Q: A proline sits in a loop of the target, a serine/threonine-protein kinase from Actinomycetes, where a 74-residue helical minibinder meets it.

The target is: MAQGAQQGRSIDGRYRLVRSLGSGGMGRVWEAHDERLDTRVAVKELWLPPALSAAEREERLRRAEREAMNAVRLRDHPNIVTVHDVVIEAAAPWIVMELVTGGTLQERLRRGPLSVEAATRVATGLLKALEAAHARGVVHRDVKPANVMVTQDRRILLTDFGIA

The starting binder is: MAKFIKELIKALGLVPEYKNPDELEKLLKKFEKKMAYLSKGDDPEAKFYVEVLKFLIKLLKNILEANKRKKKKD

Here is the predicted structure of the unmutated complex.
């Protein structure tokens, strides 16, 4: 078992992985081509390291399924990345979501400080996302710049809702 | 929780109207003071508020640092 999915692989017979967009503790985010709709999407791979015990594997799978369920609950909010689909591949969920142009707030902050207007937009967008998540029973425990996306058209999007 | 978040949104909504960096420093101190108070408890709601305040404090400090550099160059 390799260290996760590879470029060119097709997920659910529909989403062809094009390139990696980044990786985190529970998996990797890919740019993918939706072969059915002929559009680009992002897919989040929730892979399992090969050295896990059966108990550890089960726990990680439960967390992945919870993240997928939370992502579906929160779609269609202007400050939360929109989920298009959740598919099961090799007994693990993959989250299909809008492809976001731009980068994380963490990456943006490395290039220098934000203007007052930009920082206010980021903070307000984050708070509105958290308010919406809380109203729907989703608790986000890891509020950090790496989980906030700033798009080229100045949208502020919160990601990574998998933690209870 | 909803009330706490709404209060933060209101406070942040005033930041673009600030004409004086002292106002931003006052807001930063207010957030730091509230975070210190909430950090004394172990209740999960308070821990969430602390995490939110940490993020906001980081952003406000980032703005204040930029303003100090502009001021010295001018």
């Amino acid at each position: 078992m390799a260290q996760g999915a590879q470029q060119g692989r097709s997920i659910d017979g529909r989403y062809r992985l094009v390139r990696s967009l980044g990786s985190g503790g529970m998996g990797r985010v890919w740019e993918a081509h939706d072969e059915r709709l002929d559009t680009r999407v992002a897919v989040k791979e929730l892979w399992l390291p090969p050295a896990l015990s059966a108990a550890e594997r089960e726990e990680r799978l439960r967390r992945a399924e919870r993240e997928a369920m939370n992502a579906v609950r929160l779609r269609d909010h202007p400050n939360i990345v929109t989920v298009h689909d959740v598919v099961i591949e090799a007994a693990a969920p993959w989250i299909v979501m809008e492809l976001v142009t731009g980068g994380t707030l963490q990456e943006r902050l490395r290039r220098g400080p934000l203007s007052v207007e930009a920082a206010t937009r980021v903070a307000t967008g984050l708070l509105k996302a958290l308010e919406a998540a809380h109203a729907r029973g989703v608790v986000h425990r890891d509020v950090k710049p790496a989980n906030v996306m700033v798009t080229q058209d100045r949208r502020i999007l919160l990601t990574d809702f998998g933690i209870a | 929780m909803a009330k706490f978040i709404k209060e933060l949104i209101k406070a942040l909504g005033l930041v673009p109207e600030y004409k004086n960096p002292d106002e931003l420093e006052k807001l930063l101190k207010k957030f730091e003071k509230k975070m210190a108070y909430l950090s004394k408890g172990d209740d999960p709601e308070a821990k969430f508020y602390v995490e939110v305040l940490k993020f906001l404090i980081k952003l406000l400090k980032n703005i204040l640092e930029a303003n100090k550099r502009k001021k010295k160059k001018d």

How do they fit together?

A: That proline is the target's P113. The binder's third helix touches it and a broad hydrophobic patch, while its first helix lies along the target helix bearing A123, L127 and E131. Residues numbered above 100 are the target's, and the rest are the binder's. However believable, all the structures and binding effects here are computed rather than measured.

Q: With the starting binder as the current lead, what does L8->Y/F55->N/I63->L do?

A: The modelled interface deteriorates sharply. In the lead, L8 touches L127, I63 meets V116 and A119, and F55 nestles among L105, V122, L126, V143, K144, P145 and V148. A small polar asparagine probably suits that greasy pocket poorly, but the candidate cannot be placed reliably, and no swap is isolated.

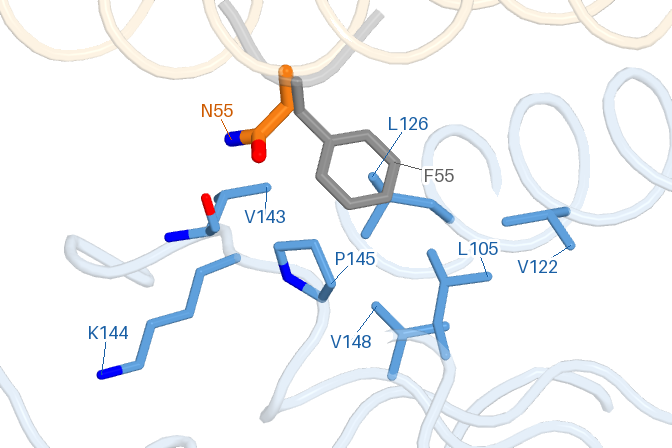
F55->N is overlaid on the earlier pose, with the old side chain gray, the new one orange, and target residues including L105, L126 and V143 blue. Here and below, any dashes link polar atoms that lie close in one sampled model; the description keeps to bonds found in a majority of the models.

Q: What about A2->N/N62->D?

A: The modelled interface deteriorates, leaving the pose uncertain. A2, on the first helix, only grazes E131, whereas N62, on the third, rests on P113 and hydrogen-bonds to the L114 backbone. Aspartate lacks asparagine's side-chain hydrogen-bond donor, which may matter here.

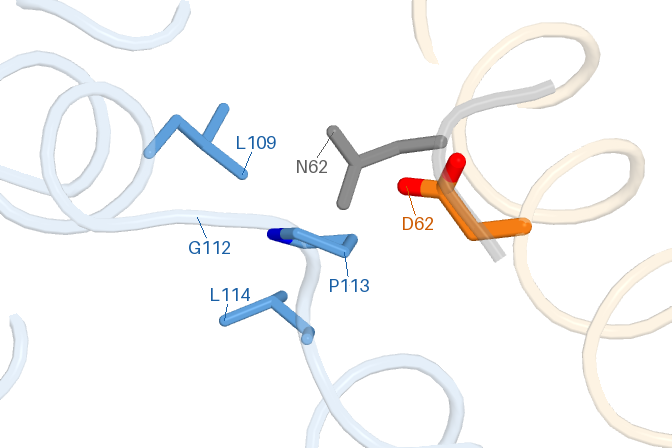
N62->D appears beside the target's L109, P113 and L114.

Q: And K6->R/A66->K?

A: This pair makes the modelled interface deteriorate. K6 lies against E131, and A66, late in the third helix, against P113. A long lysine might fit less easily there, but without a dependable pose the cause stays open.

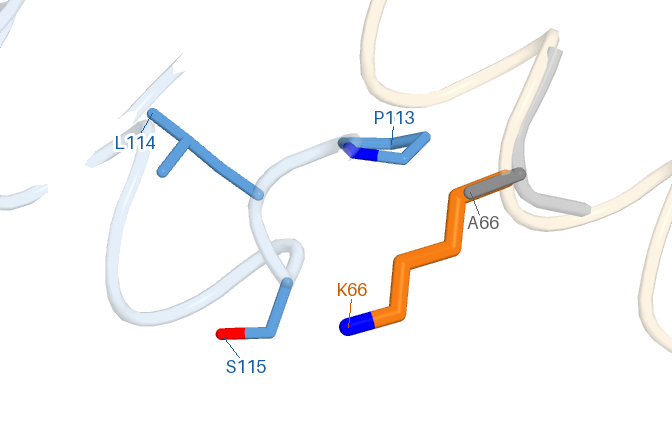
A66->K is shown with the target's P113, L114 and S115.

Q: How does L12->P/F55->Y fare?

A: The modelled interface deteriorates greatly, and no trustworthy pose emerges. L12 normally touches A123, and proline could distort the first helix. Tyrosine adds a hydroxyl to the largely nonpolar surroundings of F55. Either could be responsible.

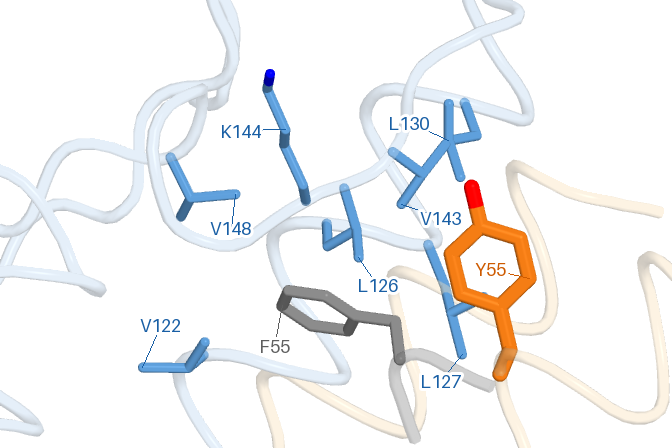
F55->Y is laid onto the earlier pose among the target's V122, L126, L130 and V143.

Q: What happens with I9->V/F55->Y?

A: Again the modelled interface deteriorates steeply, with placement unresolved. Valine shortens a side chain that reaches L127. Both tyrosine candidates fare badly, suggesting that the pocket prefers phenylalanine, though each carries another swap.

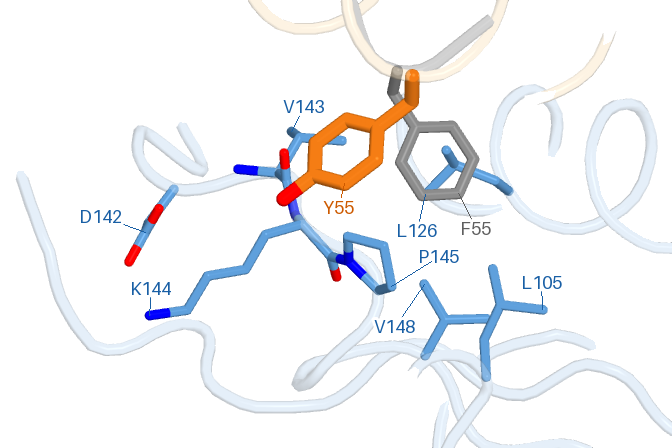
F55->Y is superimposed on the earlier pose near the target's L105, L126, V143 and P145.

Q: What does E51->Y do alone, on the third helix?

A: It makes the modelled interface deteriorate severely. E51 has no lasting target contact to lose, so the bulky ring may simply be hard to accommodate. The pose is too uncertain to confirm that.

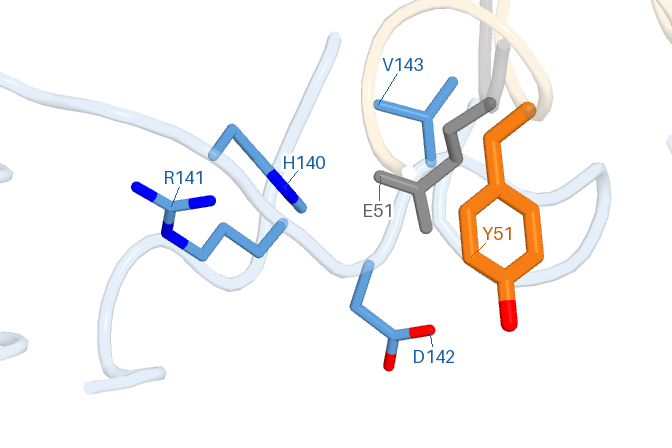
E51->Y is drawn beside the target loop from H140 to V143.

Q: And P44->E/E45->D, early in that helix?

A: The modelled interface improves, and this candidate becomes the current lead. Neither original residue holds a steady contact. Now E44 forms a salt bridge with R141, while D45 stays unengaged. Charge pairing is a likely explanation, although the swaps are not separated.

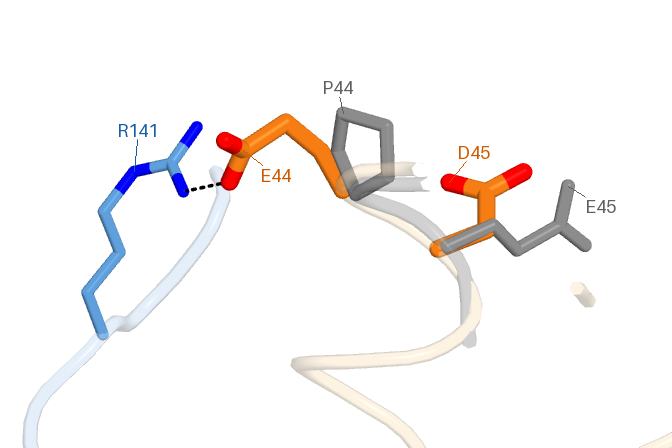
P44->E/E45->D is shown with the target's R141.

Q: From that lead, what comes of F48->L/L59->P/N62->S?

A: A large deterioration of the modelled interface follows, with no reliable pose. All are third-helix contact positions: F48 covers L130 and V139, L59 meets A123, and N62 bonds to the L114 backbone. A mid-helix proline is suspect, as is losing the aromatic ring.

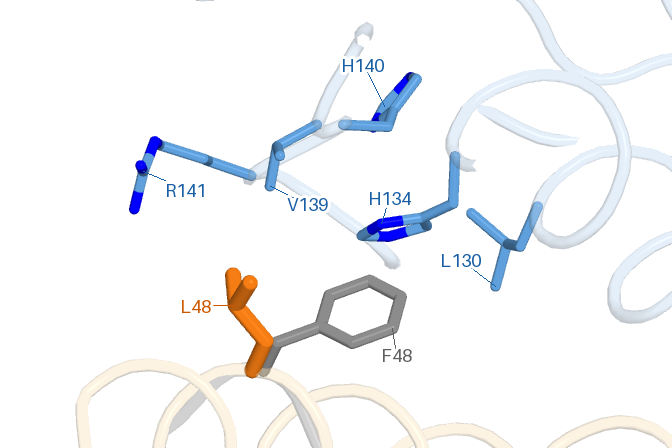
F48->L is overlaid on the earlier pose near the target's L130, H134 and V139.

Q: What about E51->Q?

A: With this swap the modelled interface improves, so Q51 joins the current lead. Where glutamate makes no steady contact, glutamine hydrogen-bonds to the backbone of R141 and V143, though L56 loses its contact with L127. A slim amide that can donate hydrogen bonds plausibly suits this loop better than a carboxylate or a bulky tyrosine.

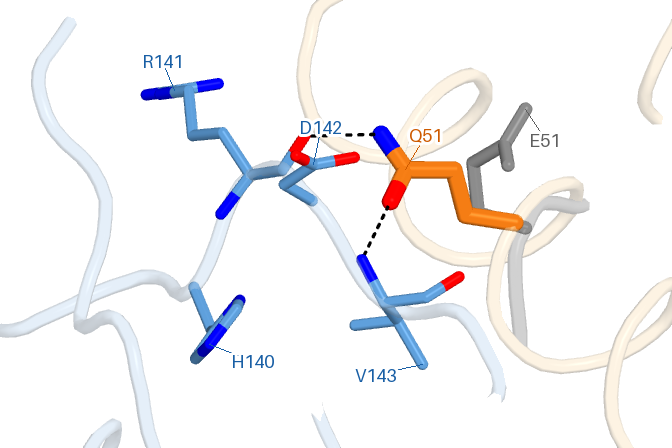
E51->Q appears alongside the target's R141, D142 and V143.

Q: How does I9->K/A66->R/K73->N compare?

A: The modelled interface holds about level, and the lead stays. K9 keeps the L127 contact and adds a salt bridge to E131. R66 retains P113, bonds to its backbone and reaches S115, while position 73, in the tail, remains free. Elsewhere M1 gains V139 and K58 gains L109. These added contacts do not explain the flat result.

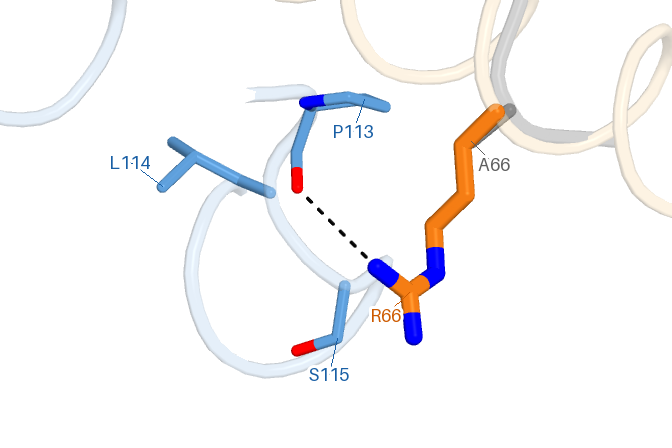
A66->R is pictured with the target's P113, L114 and S115.

Q: And V15->T/F48->L/A66->R?

A: Here the modelled interface deteriorates heavily. In the lead, V15 on the first helix skims V116 and T120, F48 covers L130 and V139, and A66 touches P113. Leucine may cover less than the ring does, but the new contacts are uncertain and any swap could contribute.

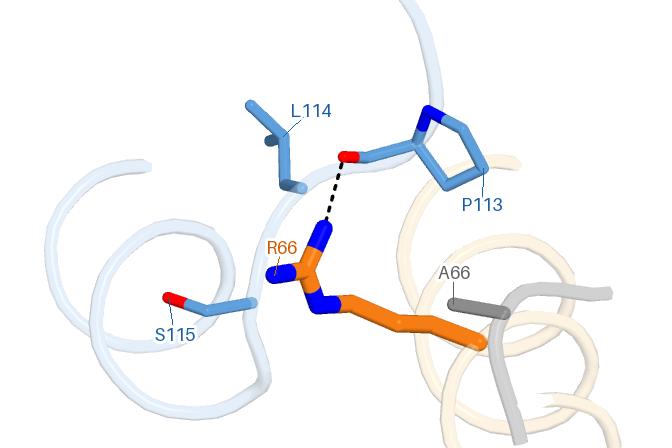
A66->R is displayed against the target loop from P113 to S115.

Q: What does A2->R/A66->R give?

A: The modelled interface deteriorates markedly. R2 rests on H134, which alanine only brushes, and R66 adds S115 to the P113 contact. Meanwhile L59 loses V122, hinting that gains at the edges might come at a cost to central packing.

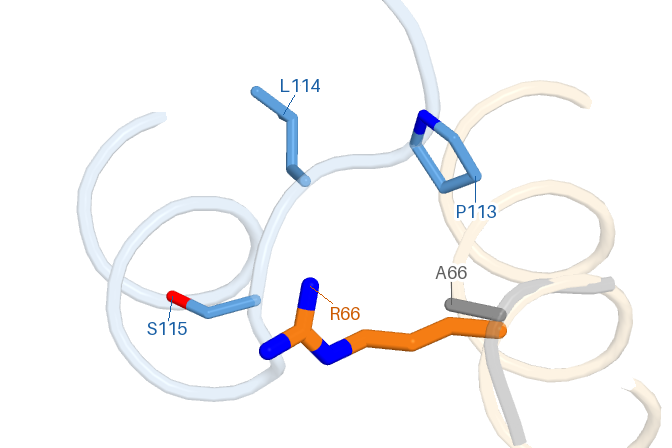
A66->R is seen near the target's P113, L114 and S115.

Q: What about I9->K by itself?

A: The modelled interface is essentially unchanged, so the swap is not kept. Lysine preserves isoleucine's contact with L127, presumably through its carbon chain, and pairs with E131. That salt bridge brings no clear gain in predicted binding.

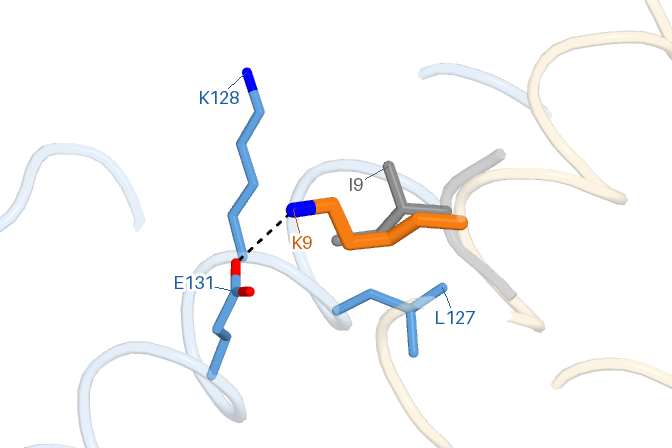
I9->K is shown beside the target's L127, K128 and E131.

Q: And L8->K/F48->L?

A: The modelled interface deteriorates drastically, without a credible pose. Lysine puts a charge where L8 meets the nonpolar L127, and leucine removes the ring from L130 and V139. F48->L recurs in poor candidates, but always in company.

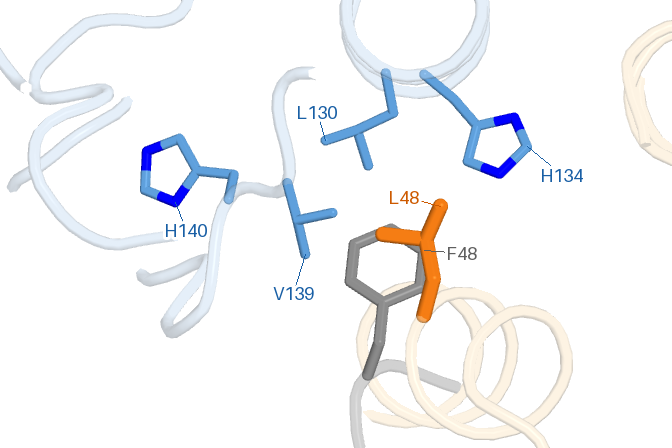
F48->L is drawn with the target's L130, H134 and V139.

Q: How does N62->Y/R69->K turn out?

A: It brings a steep deterioration in the modelled interface. Y62 leans on L109 and P113 but lacks the L114 backbone bond, and K69 just grazes P113, where R69 has no steady contact. L12 and L56 gain L127, yet Q51 loses its V143 bond and F55 loses V122 and V148. The larger ring may shift the third helix.

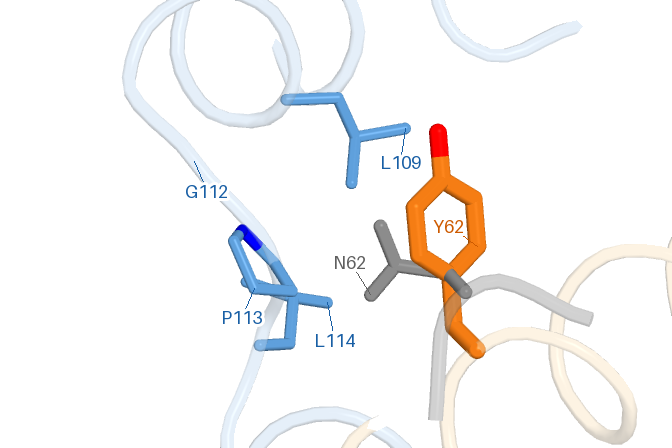
N62->Y appears with the target's L109, P113 and L114.

Q: What does A66->R do alone?

A: The modelled interface deteriorates sharply. Alanine touches only P113, whereas arginine also bonds to that residue's backbone and contacts L114 and S115. The contacts do not account for the decline.

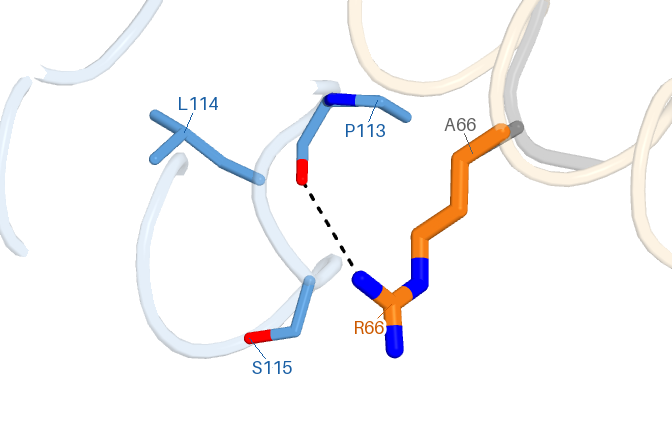
A66->R is viewed next to the target's P113, L114 and S115.

Q: And V15->L?

A: Little changes in the modelled interface, and the lead stands. Leucine settles against T120, where valine only skims V116 and T120, so closer packing here seems to offer little.

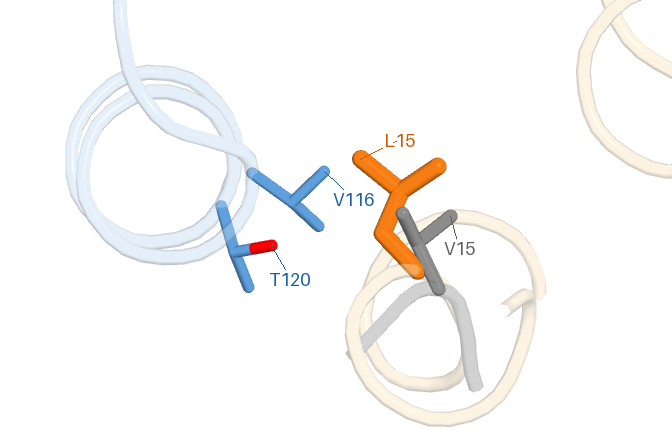
V15->L is pictured beside the target's V116 and T120.

Q: What about G13->K/N62->S/A66->R?

A: The modelled interface improves, and all these swaps enter the current lead. Position 13, on the first helix, has no steady contact before or after. S62 keeps the L114 backbone bond but no longer rests on P113. R66 bonds to the P113 backbone and lies against P113 and S115, despite the like charge of R108 nearby. M1 gains V139, P16 gains V116, and K58 gains L109. Smaller serine might help accommodate arginine, and replacing glycine might steady the helix, but no single swap can take the credit.

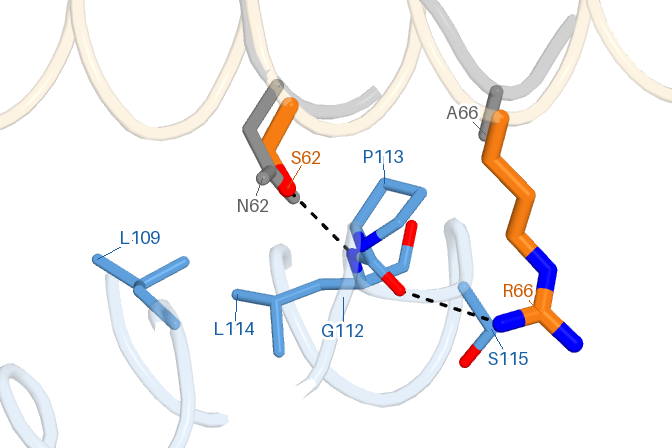
N62->S/A66->R is shown with the target's L109, P113, L114 and S115.

Q: Which design is best overall?

A: That last candidate, carrying G13->K/P44->E/E45->D/E51->Q/N62->S/A66->R. Its modelled interface improves greatly on the start and is predicted with confidence.

Its sequence is: MAKFIKELIKALKLVPEYKNPDELEKLLKKFEKKMAYLSKGDDEDAKFYVQVLKFLIKLLKSILERNKRKKKKD

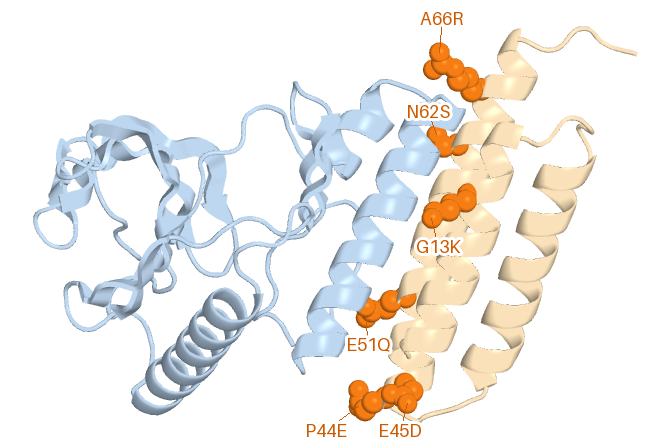
The whole final complex shows the target in pale blue and the binder in pale orange, with side chains that differ from the start as orange spheres.

Q: What does this target want from a binder?

A: The predictions favor a hydrophobic centre: phenylalanine at binder position 55 in the pocket around L126 and V143, another at 48 over L130 and V139, and aliphatic side chains at 5, 8, 12, 56, 59 and 63 along the target helix. Position 9 tolerates lysine, and 15 tolerates leucine.

Around that centre, they favor polar groups matched to the target's loops: glutamine at 51 for the R141 and V143 backbone, the clearest single gain, along with glutamate at 44 facing R141 and a compact, neutral hydrogen-bonding residue at 62 for L114. Arginine at 66 depends on context, being harmful alone but part of the best design alongside K13 and S62.

They disfavor tyrosine at 51 and, on the weaker evidence of combined swaps, prolines within the contacting helices, replacing either phenylalanine, lysine or tyrosine at 8, and aspartate or tyrosine at 62.